# Side-chain changes in a minibinder for a cysteine-rich CPXCG protein

The target is the cysteine-rich CPXCG protein from Gammaproteobacteria.

Target sequence: MNPIETLRLDCPWCAAPIDIDVDISPGNQSYVEDCQVCCAPMVVTVRLDEDPDAELLVTLAREGD

Starting binder sequence: LRPMAEAFRREFERVLGKEAEVVARPLEHGVELRLAVREPGEPVPKIMILTLRRLESGKYRLPLAYAIGFSESEAVRAHEEFKKLLKRLN

Computed backbone of the complex, before any changes:
């Protein structure tokens, strides 16, 4: 199991394709990261799920929403 | 491809109360579903991307989901409904 996942996502502000590295070892977490293209703040939320059929939910939102 | 992508699109619409589009991309051992909602006046659509992994039994798992542009509560609600749908389809 790789504790760090690199995700290719679209910025919720500018829609540019960006790479987000998510370290899932701390478990559920939320933090702010600036978009590497438009520099706008994005809230990254990680939720680990106990359901063996569904393991990981990552949410990328605009800060202030 | 299977009607599974359409089932997830319908569930997405039901949860959000808005029209949605789905694009399915085959993976080596599954499918990726990209679900998008167009909002009037918004420059960037709200998107959820689901990685569905196919087992040898023919059943699917949903090891990874990510949501772009949704609040955390919206994303969690949709994710929970997708898990329920998956269990019904399996």

Each complex of binder and target is a computed model, and each outcome drawn from it is a prediction rather than a measurement.

Step 1. The change E72S, in the binder's second helix, leaves the prediction essentially unchanged. The glutamate rests against T45 of the target, whereas the shorter serine only grazes T45 and T59. Giving up both reach and negative charge has no evident cost, which suggests that the contact with T45 contributes little in this setting. The starting sequence remains the working design.

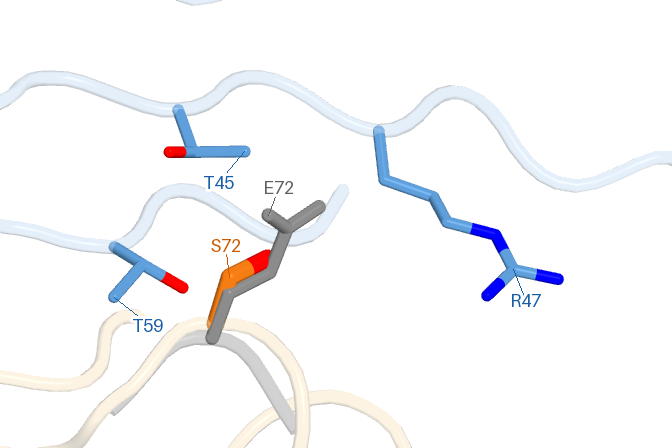
E72S beside target residues T45, R47 and T59, with the old side chain in gray, the new one in orange and the target's residues in blue. Throughout, dashed lines are the polar contacts of just the one model drawn; the text goes by what most predictions agree on, which may be fewer bonds.

Step 2. Together, P63Y, F70Y and S71T bring a predicted loss. All three lie in binder loops. Position 63 keeps its backbone hydrogen bond to target L56, and positions 70 and 71 remain at the fringe of the interface. Elsewhere, binder L62 loses its backbone hydrogen bond to target D53, binder I68 parts from target D10, and binder K83 trades target A54 for E55. Proline restricts the backbone, so P63 may hold its neighbor in position for hydrogen bonding, but the step does not separate the three changes. None is kept.

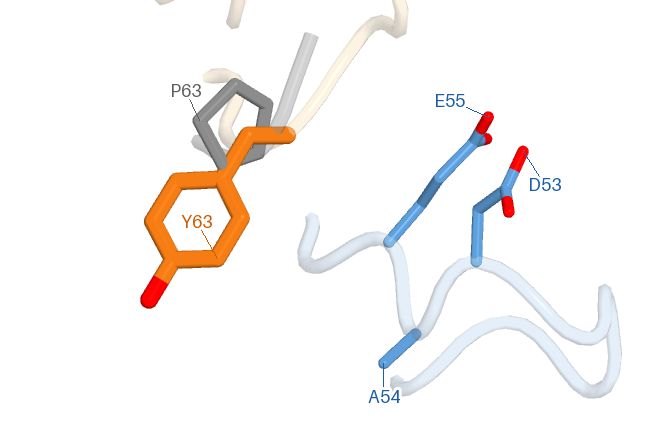
P63Y, with target residues D53, A54 and E55.

Step 3. F70A alone is neutral by the score. Phenylalanine at this loop position only brushes target T59 and A61, and alanine does the same. Contacts between binder I68 and target D10, and between binder A75 and target T59, lapse without apparent penalty. A large hydrophobic ring generally contributes by being buried, and this one seems to bury little against the target. The working design keeps F70.

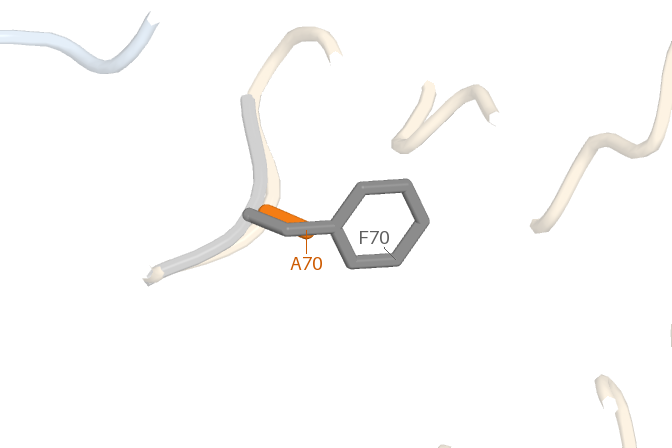
F70A, with no target residue near enough to be drawn.

Step 4. Y66V, in the binder's fifth strand, yields a predicted gain. This strand pairs with the target's strand from L56 to L60, and the tyrosine lies against target L9 and V58. Valine retains only the contact with L9, and binder A75 also loses touch with target T59, so added contact cannot explain the result. Valine favors strand geometry, and a compact aliphatic group may suit this aliphatic surface better than a bulky ring with a polar tip. Y66V enters the working design.

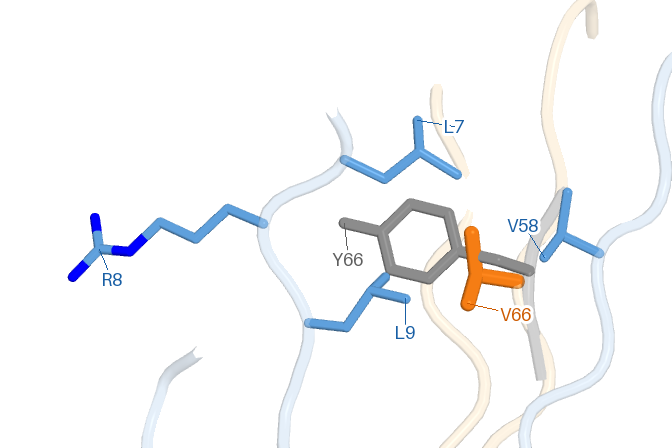
Y66V, with target residues L7, R8, L9 and V58.

Step 5. The change K83R is expected neither to help nor to hurt. From the second helix, lysine forms a salt bridge with target D49. Arginine preserves it and adds another with target E55, while binder R61 gains a hydrogen bond to the backbone of target A54. Either cation complements this acidic loop, and the added polar contacts may do little more than replace interactions with water. Lysine stays.

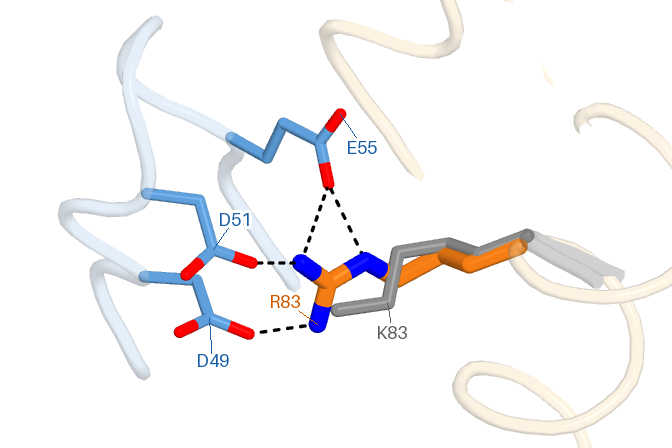
K83R, with target residues D49, D51 and E55.

Step 6. A variant combining R2E, V44Y and V66Y is inferior by the score. Position 2, in the first helix, makes no lasting contact with the target in either form. In a binder loop, V44 touches target A15, and the tyrosine spreads across W13, C14 and A15 and hydrogen bonds to the backbone of C14. Tyrosine at 66 likewise reaches beyond target L9 to L7 and V58. Because V66Y undoes the gain of step 4, it is a plausible source of the loss, although the other changes cannot be judged separately. All three are set aside.

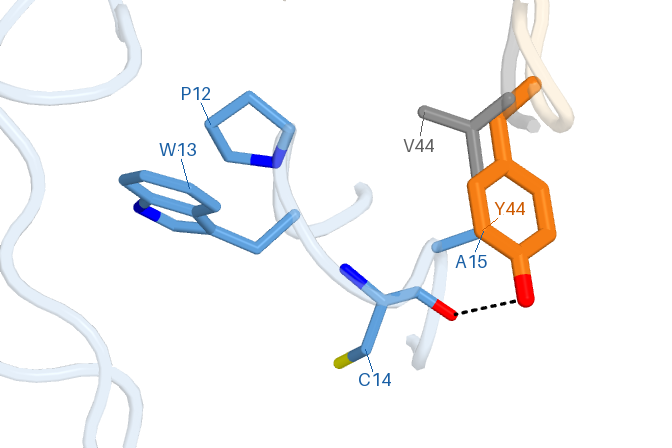
V44Y, with target residues P12, W13, C14 and A15.

Step 7. R2E, E72D and H79L together produce no predicted gain or loss. Position 2 again stays clear of the target. In the working design, E72 lies against target R47 and forms a salt bridge with it, and aspartate does both despite being shorter. Farther along the second helix, leucine takes over the histidine's contact with target L57, which binder A75 now also meets. The main interactions survive, which probably explains the even result, and the working design stands.

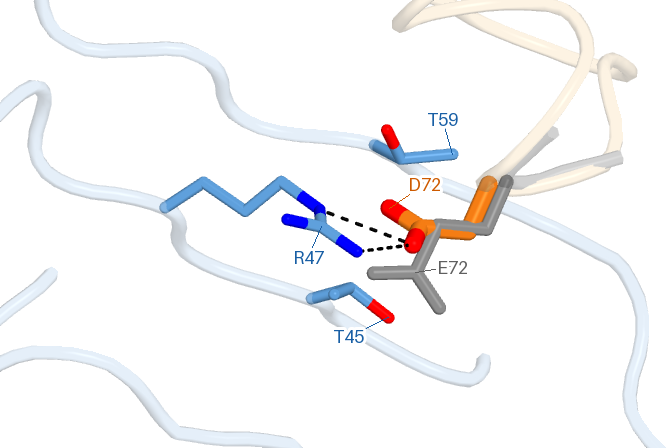
E72D, with target residues T45, R47 and T59.

Step 8. With I47A, in the third strand, the design is level with the working design by the score. Isoleucine leans on target D10, and alanine is too short to maintain that contact. A hydrocarbon side chain is an indifferent partner for a carboxylate, so there may be little to lose. The change is not carried forward.

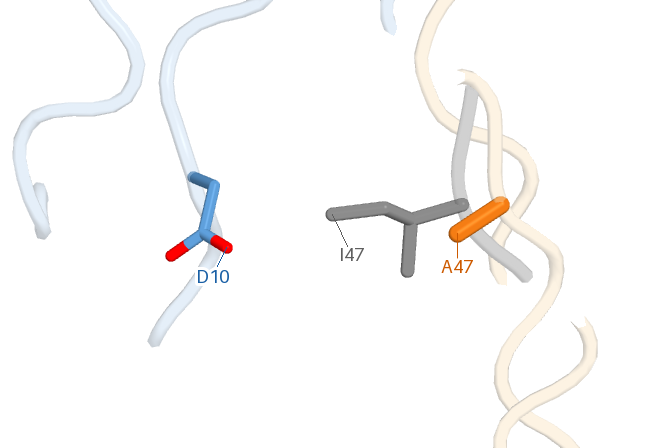
I47A, with target residue D10.

Step 9. R9K makes no appreciable difference to the prediction. Neither arginine nor lysine at this position in the first helix engages the target in any sustained way. The exchange also conserves a long, positively charged side chain, so it presumably disturbs little within the binder. R9 is retained.

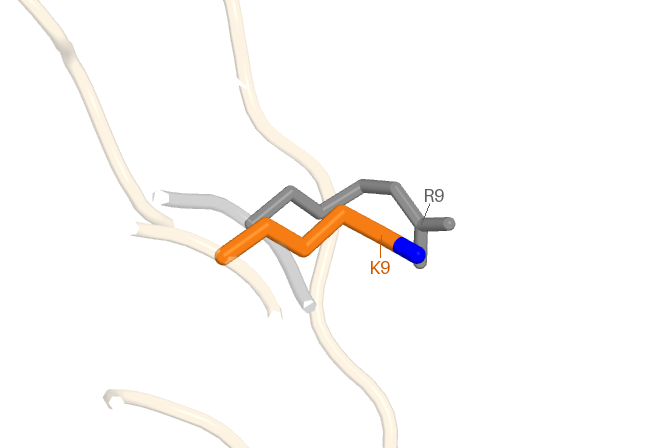
R9K, with no target residue within drawing range.

Step 10. The change R34N, in the second strand, is predicted to be neutral. Arginine forms a salt bridge with target D10, while asparagine finds no regular partner on the target, and binder I68 loses its own contact with D10. Read alongside steps 3 and 8, this suggests that the design depends little on any single contact with that aspartate. The working design keeps R34.

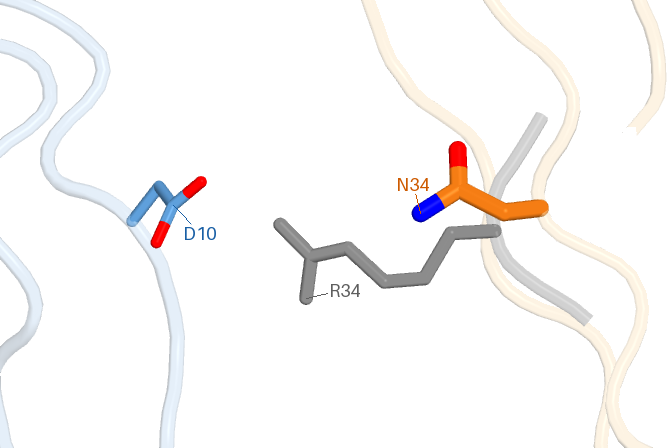
R34N, with target residue D10.

Step 11. R61H, in the fourth strand, is neither superior nor inferior by the score. Both arginine and histidine sit against D53 in the target's acidic loop. Histidine is shorter and mostly uncharged at neutral pH, so a full positive charge appears unnecessary for this contact. Arginine remains in place.

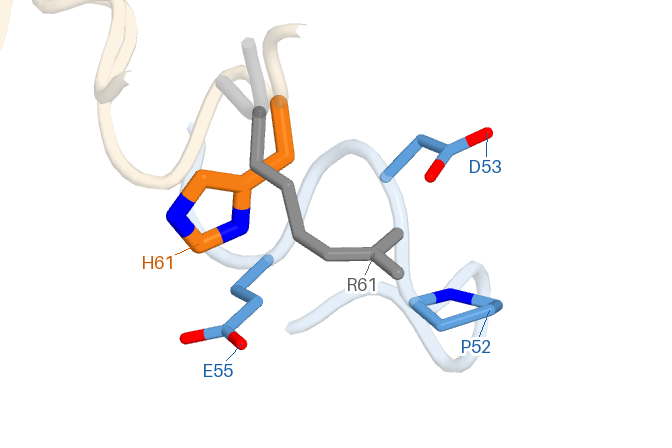
R61H, with target residues P52, D53 and E55.

Step 12. E42D leaves the predicted standing of the design where it is. The glutamate, in a binder loop, makes only glancing contact with target R62, whereas aspartate forms a salt bridge with it. An ion pair formed from a loop must pay for displaced water and lost mobility, and those costs may cancel the attraction here. The change is not adopted.

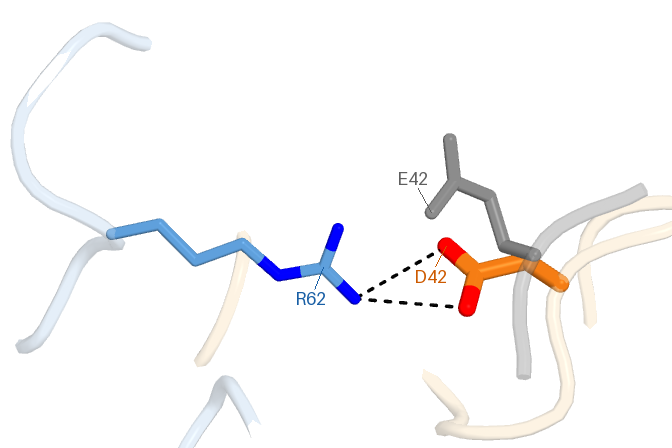
E42D, with target residue R62.

Step 13. V76D, in the second helix, is expected to have little effect. Valine rests against target R47. Although aspartate carries the complementary charge, it forms no salt bridge with R47 in the model and merely skims target L57. Nearby opposite charges do not necessarily pair, and the valine's contact seems dispensable as well. V76 stays.

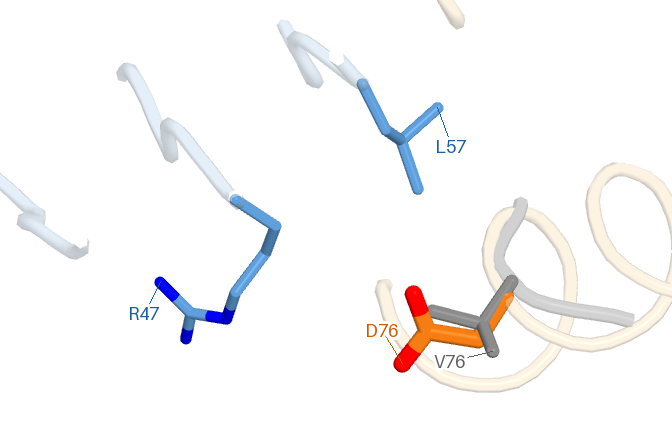
V76D, with target residues R47 and L57.

Step 14. The combination of A36I, M48T and R53E is superior by the score. Binder positions 36, in the second strand, and 53, in the third, have no persistent contact with the target before or after. Threonine at 48, also in the third strand, gives up the methionine's faint contact with target L57, and binder A67 no longer lies against target T59. These contacts do not explain the gain. Isoleucine and threonine both favor strands and might steady the binder's sheet, but no single change can be credited. All three join the working design.

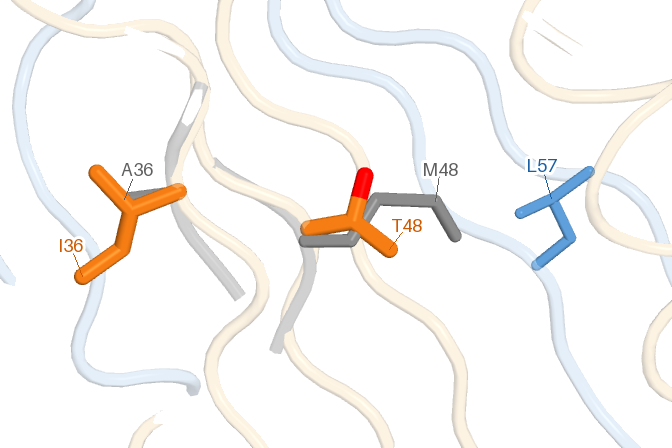
M48T and A36I, with target residue L57.

Step 15. L1S brings a large predicted gain. Neither leucine nor serine at the binder's amino terminus holds a contact with the target, so the interface offers no explanation. A small polar residue is generally better suited than a hydrophobic one to an exposed chain end, and the effect may act through the modeled fold, though this is conjecture. The working design takes S1.

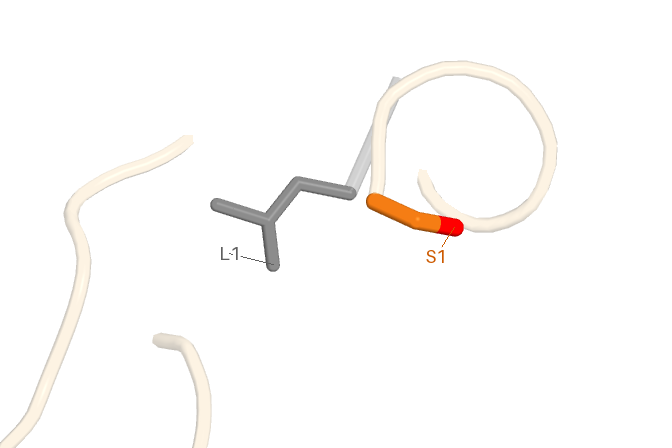
L1S, with no target residue close enough to appear.

Step 16. V66L is equivalent to the working design by the score. Valine at this stage contacts target L9 and V58, and leucine extends the patch to L7. Binder L64 also reaches target L7, and binder A67 regains target T59. Leucine thus touches the same residues as the tyrosine of step 6 without a predicted loss. Taken with step 4, this points to the tyrosine's shape or polarity as the likelier drawback, with either aliphatic side chain acceptable. Valine is kept.

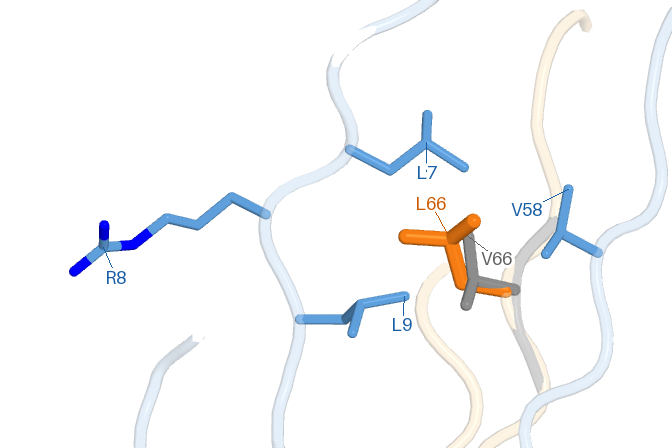
V66L, with target residues L7, R8, L9 and V58.

Step 17. The change G69F, in the loop just after the fifth strand, is expected to hurt. The backbone hydrogen bond to target L60 persists, and the new ring settles against target R62. Binder L64 and A75 gain contacts with target L7 and T59, respectively, but binder V44 loses target C14 and binder V66 loses target V58. Glycine allows close approach and unusual backbone angles, so a bulky replacement may strain the loop or shift the way the binder sits. G69 is retained.

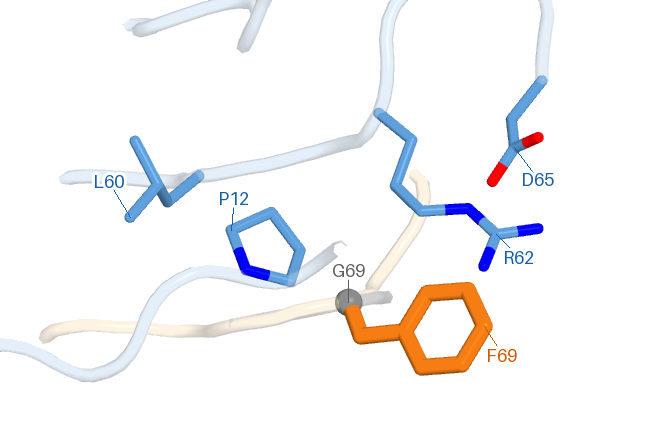
G69F, with target residues P12, L60, R62 and D65.

The best design overall is the working design from step 15. It carries L1S, A36I, M48T, R53E and Y66V, is far superior to the start by the score, and has a confidently predicted interface.

Final binder sequence: SRPMAEAFRREFERVLGKEAEVVARPLEHGVELRLIVREPGEPVPKITILTLERLESGKYRLPLAVAIGFSESEAVRAHEEFKKLLKRLN

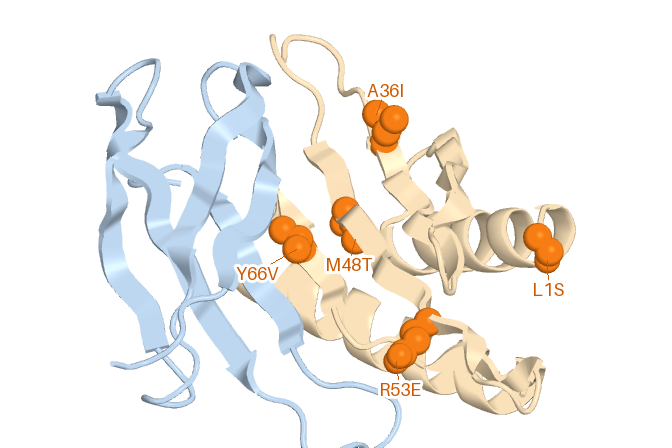
The whole final complex, with the target in pale blue, the binder in pale orange and the side chains that differ from the start as orange spheres.

The predictions favor a binder that pairs a strand with the target's own. Binder P63, A65, A67 and G69 make backbone hydrogen bonds along target L56, V58 and L60, and binder L62 extends the pairing to target D53. Hydrophobic side chains accompany this seam: binder L64 meets target L56, V66 meets target L9 and V58, and I68 meets target L9, D10 and P12. Nearby, binder V44 covers target W13 to A15. Position 66 does best with an aliphatic residue, valine or leucine, and position 69 does better with glycine than with phenylalanine. Keeping proline at 63 is prudent, although the evidence comes only from a combined change.

Around the strand, the favored design matches the target's charges. Binder R61, K83 and K87 face the acidic loop from D49 to E55, binder E72 pairs with target R47, and binder R34 pairs with target D10, while binder H79 lies against target L57. Those of these positions that are varied tolerate the replacements tried, and extra salt bridges bring no predicted gain. Away from the interface, the predictions strongly favor serine over leucine at position 1, and they favor I36, T48 and E53 as a group. They argue against tyrosine at 66, against a bulky ring at 69, and against choosing a side chain simply because it touches more of the target.